A glutamate at the end of a helix marks this site on a phage protein from Lactobacillales, placing a negative charge beside a largely hydrophobic stretch of helix and loop. The binder is a nanobody.

Target sequence: MDREEFETYLNANSRVVAVFRSQALAYQHSKNRQRAASKRWSETAVASAVDKMVSQFIDNIYDKLKNNVKESKLNPYESWVSFIESNEVVDNLEDTVAEIGFDAY

Starting binder sequence: QVQLVETGGGLVQPGGSLRLSCTASGFTFSSSNMHWVRQAPGKGLEWLSGIFGFLSLIFYADSVKGRFTISRDNAKNTLYLQMNSLQPDDTAVYFCAKSSGLGGVSSADYWGQGTQVTVSS

Computed backbone of the complex, before any changes:
């Protein structure tokens, strides 16, 4: 499973990415509201920052999984699916994302 | 009983570095979700970074990304925060925190006493 396939898999099989994006957007809006009016970002700049956070989040997870999956050269995609299912990766990621509180304290 | 003790705070000049330590006891450290949070004078709490039991996933607030590094040593039950390029705005009491839940049930429930970091010329 490559990086693009992994992102597609997460979106099809969980709300992990959607939940993280919502939290990242709330965070970036809060930071933007604290900016002086003359330095405030446009909505397009806020959205771009959120997209970057989401991409880095998925990259971080993918890199960790890539180091742990014993990928078969015959069935690389199914090797990833088997690892993800047997290690409850989606459930653990959903729990992890629910605990990310950028400014929730 | 869960106990968290922060050490390593102090006075540092702008551009300087500090390494904070948090010694933990009373729970399974290696599988726990751990966080660094700070409170600047007259301000609310600010989440800085987290390291998660699952895959040791690491996240940072934008305000510290690239300057701060979270890590842990499971053999020593110790959480670390390496802080580089410190600026006066980093002046705060720094806390380590442990989530009470089994991942994602609640935000951090257990806190240390905190360690003061002061960045001043």
């Amino acid at each position: 499973m490559d990086r693009e396939e992994f992102e597609t898999y997460l979106n099809a099989n969980s709300r992990v990415v959607a939940v993280f994006r919502s939290q990242a957007l709330a965070y970036q809006h809060s930071k933007n509201r604290q900016r002086a009016a003359s330095k405030r970002w446009s909505e397009t700049a806020v959205a771009s920052a959120v997209d970057k956070m989401v991409s880095q989040f998925i990259d971080n997870i993918y890199d960790k999984l890539k180091n742990n999956v014993k990928e078969s050269k015959l069935n690389p995609y199914e090797s990833w699916v088997s690892f993800i299912e047997s290690n409850e990766v989606v459930d653990n990621l959903e729990d992890t994302v629910a605990e990310i509180g950028f400014d929730a304290y | 009983q869960v106990q968290l003790v922060e050490t390593g705070g102090g006075l540092v000049q702008p551009g300087g570095s500090l390494r904070l330590s948090c010694t933990a006891s009373g729970f399974t450290f290696s599988s726990s979700n751990m966080h660094w949070v700070r409170q600047a004078p007259g301000k609310g709490l600010e989440w800085l970074s987290g390291i998660f039991g699952f895959l040791s996933l690491i996240f940072y607030a934008d305000s510290v990304k690239g300057r701060f590094t979270i890590s842990r040593d499971n053999a020593k039950n110790t959480l670390y925060l390496q802080m580089n390029s410190l600026q006066p705005d980093d002046t705060a009491v720094y806390f380590c925190a442990k989530s009470s839940g089994l991942g994602g049930v609640s935000s951090a429930d257990y806190w240390g006493q905190g360690t003061q970091v002061t960045v001043s010329s």

Numbering runs sequentially along each chain, not by an antibody scheme. Every structure and every effect on binding here comes from computation rather than experiment.

That glutamate, target E99, starts out hydrogen-bonded to binder N33 in CDR1 and S99 in CDR3. CDR2 lies against the target's helices, while framework residues reach its terminal loop. Each round makes a replacement in the working design, the best so far.

Binder F54, in CDR2, rests against target V89, N92 and L93. What does F54M do? It is predicted to weaken binding greatly, and no reliable pose emerges. Methionine is hydrophobic, but its flexible chain probably cannot stand in for a broad, flat ring.

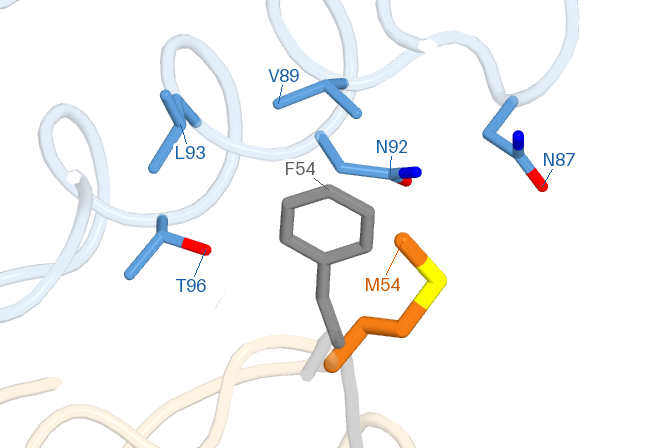
F54M is shown with the old side chain in gray, the new one in orange, and target residues including V89, N92 and L93 in blue. In every panel, a dashed line is a polar contact in that particular model; the discussion ignores those that don't recur across predictions.

How does F54I fare on the same patch of target V89, N92 and L93? Predicted affinity decreases sharply, leaving the binder's placement uncertain. Isoleucine is shorter and branches near the backbone, so it likely covers less of the helix. F54 stays.

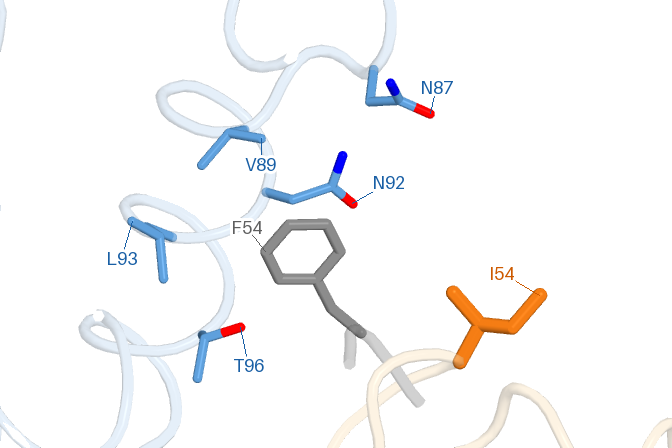
F54I is laid onto the earlier pose, near target V89, N92 and L93.

Next in CDR2, binder L55 contacts target K64 and L65. What follows from L55Y? The variant is predicted to bind far worse, and its contacts cannot be assigned with confidence. The space that holds leucine may not accept a long, rigid ring.

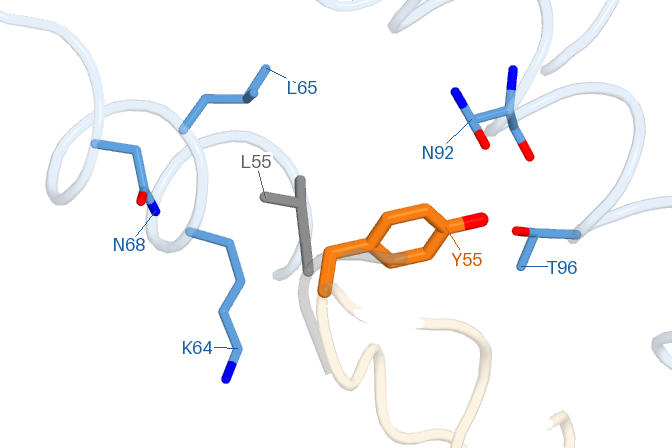
L55Y is laid onto the earlier pose, near target K64, L65 and N68.

Binder F59, also in CDR2, meets target F57, T96 and I100. What happens with F59L? This replacement is predicted to impair binding. Leucine keeps target F57 and I100 but loses T96, suggesting that it fills the space less fully. Elsewhere, binder L57 loses target K64, while binder G101 gains a backbone hydrogen bond to target E99.

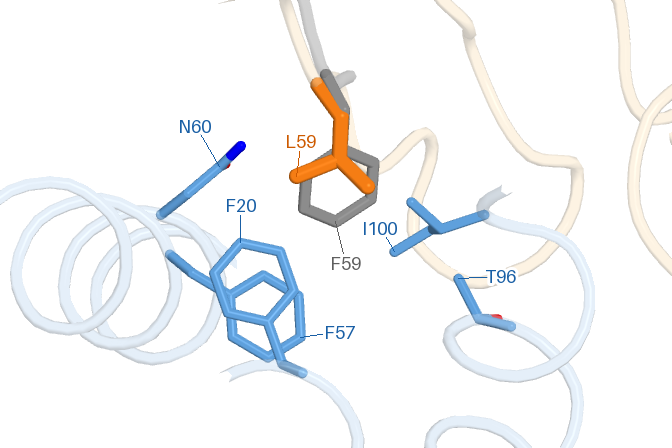
F59L appears with target F57, T96 and I100.

Suppose binder L55, beside target K64 and L65, takes a negative charge through L55D. What then? Predicted affinity decreases steeply, with no dependable pose. Aspartate can pair with lysine, but leucine probably uses the hydrocarbon stem of K64, where a short, charged group would be costly to bury.

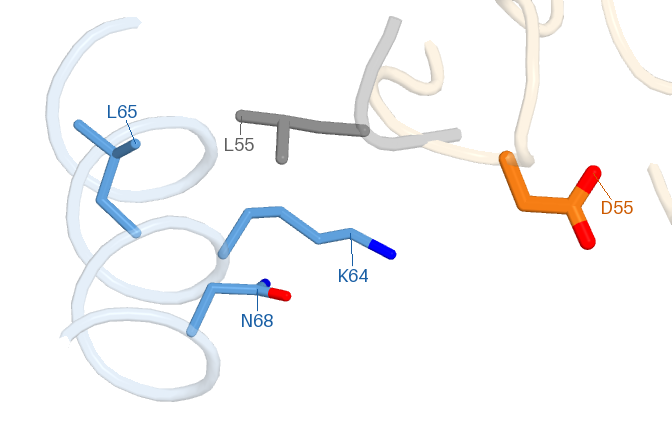
L55D is laid onto the earlier pose, beside target K64 and L65.

Binder A108, in CDR3, has no lasting contact with the target. Does A108S matter? Predicted affinity is essentially unchanged. Serine finds no steady partner either, so its hydroxyl presumably adds nothing to the interface. The working design keeps alanine.

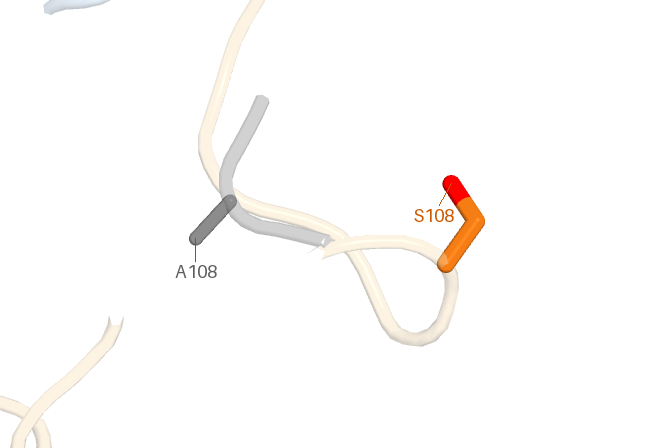
A108S is shown with the old binder laid onto the new pose and no target residue close enough to draw.

In CDR2, binder F52 lies across target T96, E99 and I100. What is the effect of F52L? It is predicted to impair binding severely, and the complex has no trustworthy arrangement. Leucine may be too small to span the end of the helix as the ring does.

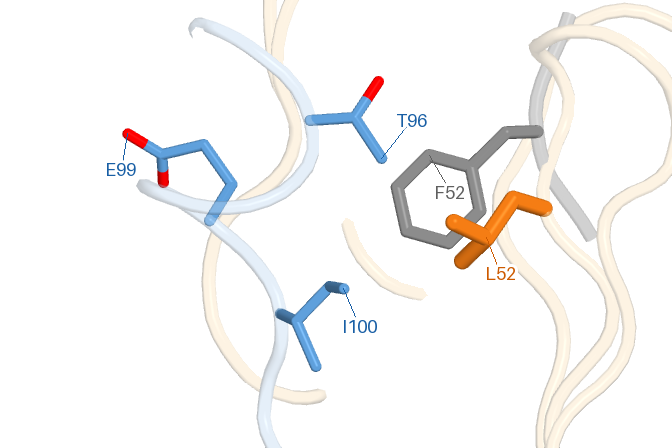
F52L appears with target T96, E99 and I100.

What if F54K puts lysine where the binder's ring meets target V89, N92 and L93? This variant is predicted to bind much worse, with its position unresolved. A charge beside valine and leucine is likely unfavorable, though the methionine and isoleucine results suggest that losing the ring is harmful enough.

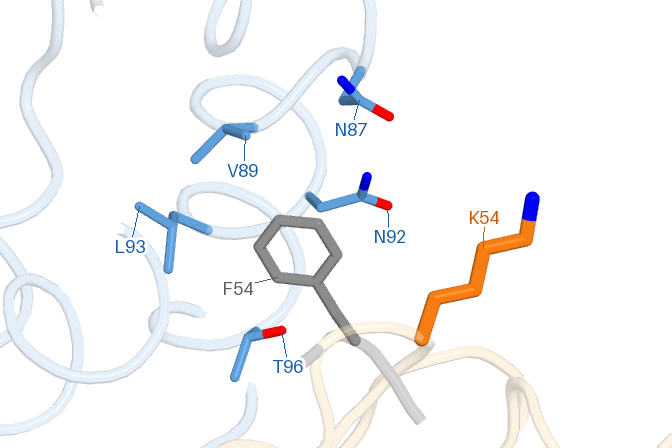
F54K appears with target V89, N92 and L93.

F59Y adds a hydroxyl to the binder ring that touches target F57, T96 and I100. How does this round turn out? The replacement is predicted to weaken binding greatly, more than leucine does. There is no reliable pose to inspect, but the hydroxyl may crowd a snug, nonpolar space or be buried without a partner.

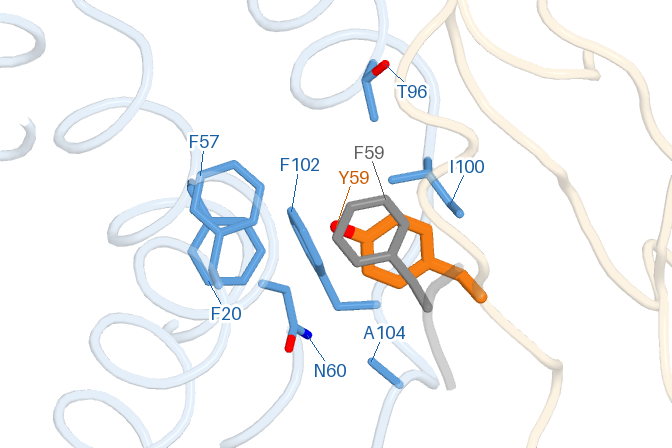
F59Y appears among target F20, F57, T96, I100 and F102.

And F59V, against the same target F57, T96 and I100? Predicted affinity decreases. Valine retains target F57 and I100 and trades T96 for F102. Binder K65 now packs against target Q56, but backbone hydrogen bonds from binder I58 to target N60 and binder D62 to target Y27 disappear. A smaller side chain may let the binder settle differently. The working design is still the starting sequence.

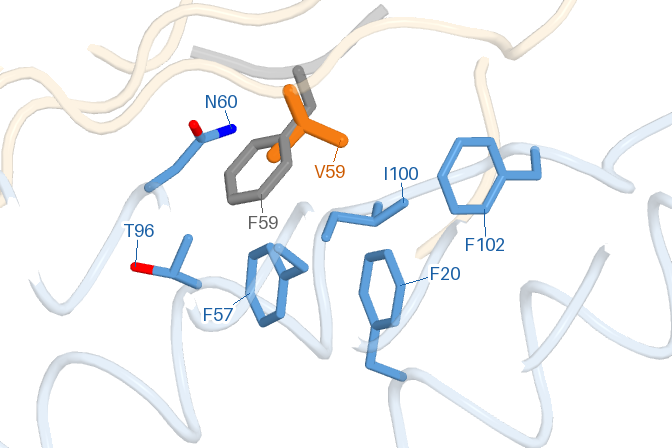
F59V appears with target F57, T96, I100 and F102.

Binder G104, in CDR3, only grazes target A98 and E99. What comes of G104P? It is predicted to improve binding and enters the working design. Proline brushes the same residues just as lightly, so contacts do not explain the gain. Its ring restricts the backbone and may hold the loop nearer its bound shape.

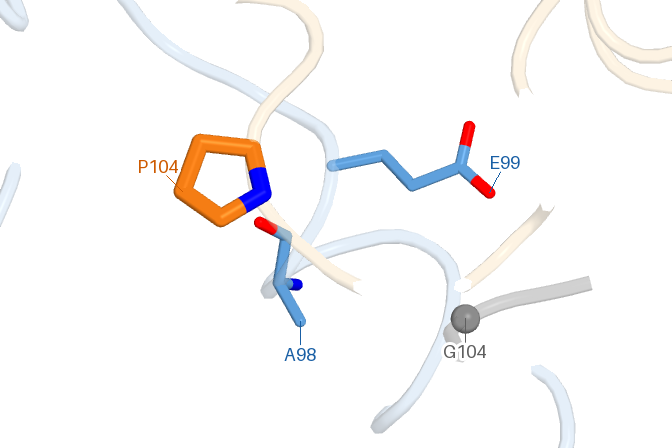
G104P is shown near target A98 and E99, with the old binder laid onto the new pose.

Binder S99, in CDR3, hydrogen-bonds to target E99. How does S99T compare? It is predicted to bind worse than the working design, so serine stays. Threonine preserves the bond, and binder G101 adds a backbone hydrogen bond to the same glutamate, but binder framework residue L45 loses target Y105. The extra methyl may shift the fit, although the cause is unclear.

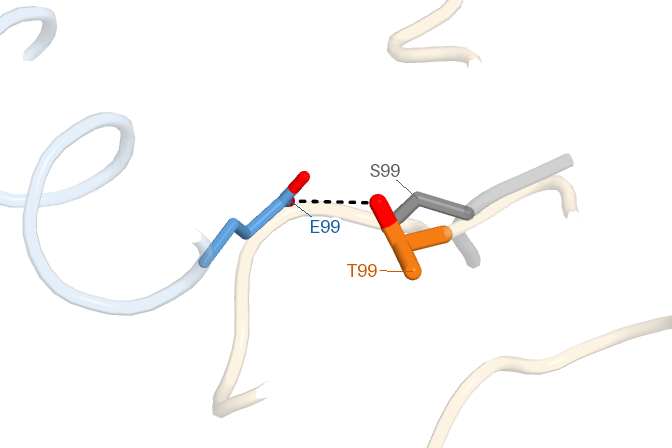
S99T appears with target E99.

L55V shortens the binder side chain lying against target K64 and L65. What is the result? Predicted affinity decreases greatly, and no convincing pose is found. Valine probably lacks the reach. Together with tyrosine and aspartate, it suggests that this position depends on leucine's shape as well as its hydrophobicity.

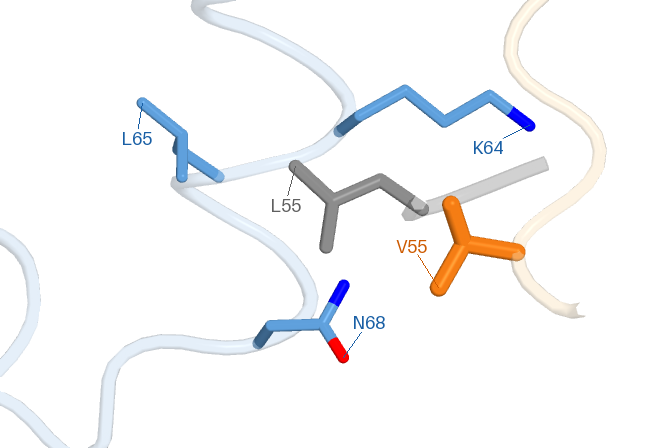
L55V is laid onto the earlier pose, beside target K64 and L65.

Binder N33, in CDR1, both presses against target E99 and hydrogen-bonds to it. What does N33H bring? It is predicted to weaken binding severely and is dropped. The new contacts are uncertain. Histidine can donate a hydrogen bond, but its bulkier ring may not place the donor where asparagine does.

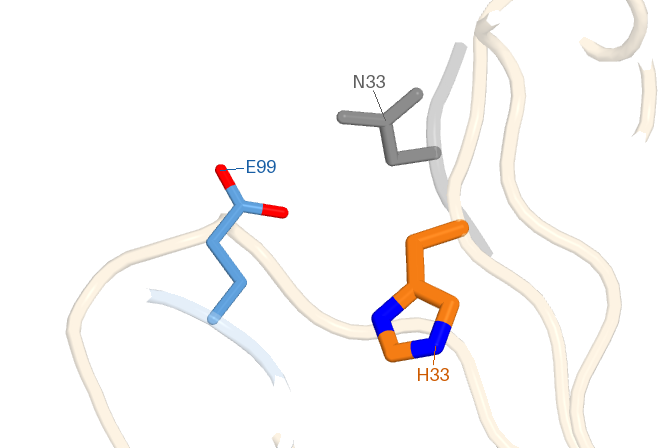
N33H appears with target E99.

Binder G53 sits between F52 and F54 in CDR2, without a persistent target contact. How does G53R fare? Predicted affinity increases, and the replacement joins G104P in the working design. Arginine only skims target N92, too little to explain the result. It might limit loop flexibility or complement the negative charge of this acidic part of the target.

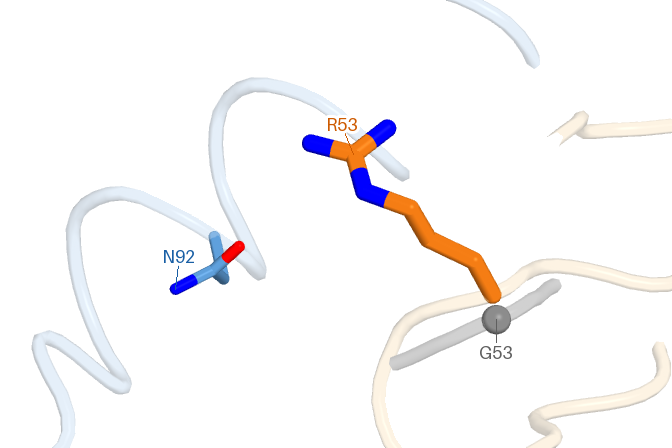
G53R appears with target N92.

Binder S56, in CDR2, makes glancing contact with target K64. What does S56D do? Predicted binding stays about the same, and serine is retained. Aspartate also just brushes the lysine, forming no steady salt bridge, perhaps because water screens the charges.

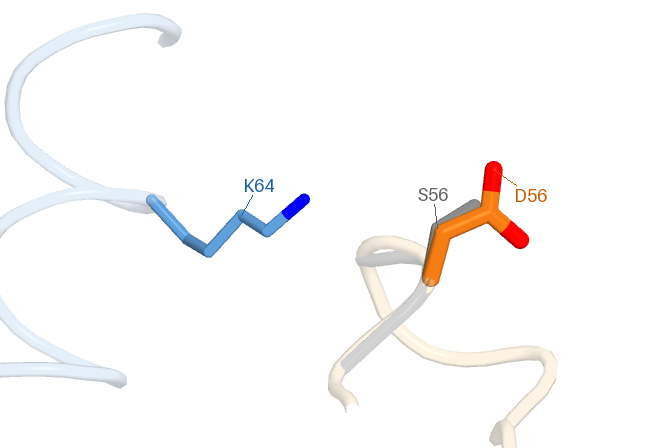
S56D appears with target K64.

Binder V105, next to P104 in CDR3, lightly touches target E99. What happens with V105P? It is predicted to strengthen binding greatly and is carried forward. Binder P105 forms a backbone hydrogen bond to target Y105. Target E99 gains packing from binder P104 and a backbone hydrogen bond from binder G101, and binder D62 forms a salt bridge with target K31. Two bonds are lost, binder H35's hydrogen bond to target E99 and binder S63's backbone bond to target Y27. The adjacent prolines plausibly stiffen CDR3 in a shape that suits the target.

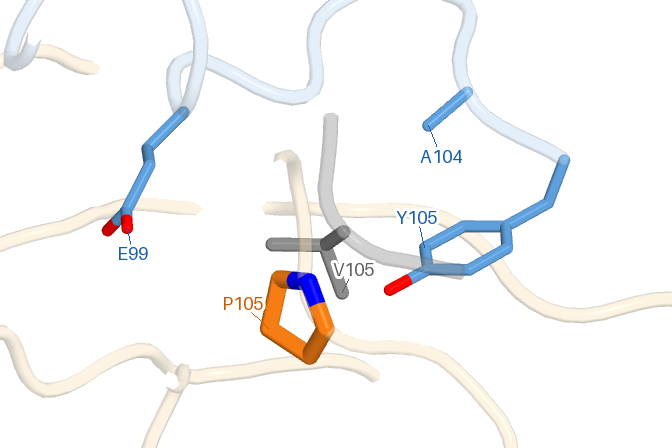
V105P appears with target E99, A104 and Y105.

The best design overall combines G53R, G104P and V105P. It is predicted to bind far better than the start, with a confidently modelled interface.

Final binder sequence: QVQLVETGGGLVQPGGSLRLSCTASGFTFSSSNMHWVRQAPGKGLEWLSGIFRFLSLIFYADSVKGRFTISRDNAKNTLYLQMNSLQPDDTAVYFCAKSSGLGPPSSADYWGQGTQVTVSS

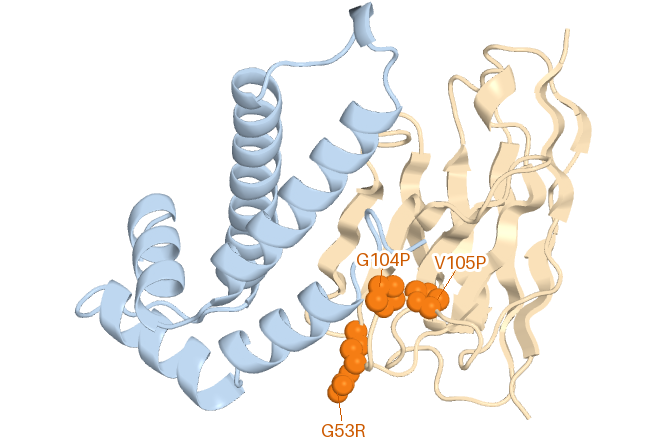
The final complex shows the target in pale blue and the binder in pale orange, with side chains that differ from the start as orange spheres.

For this target, the predictions favor a closely fitted hydrophobic CDR2. That means binder F52 against target T96, E99 and I100, binder F54 against target V89, N92 and L93, binder L55 against target K64 and L65, and binder F59 against target F57 and I100. Around target E99, they favor compact hydrogen-bond donors, binder N33 and S99. The framework contributes contacts that no round tests: binder V37, L45 and W47 meet the target's terminal loop, and binder D62 meets target Y27, Q28 and K31.

The predicted gains come from binder positions that begin with little contact, through prolines at 104 and 105 and arginine at 53. The replacements tried at binder 56 and 108 make little difference. The predictions argue against exchanging the CDR2 rings for nonaromatic chains, adding a hydroxyl to F59, changing the size or charge of L55, or enlarging the binder side chains that hydrogen-bond to the target's glutamate.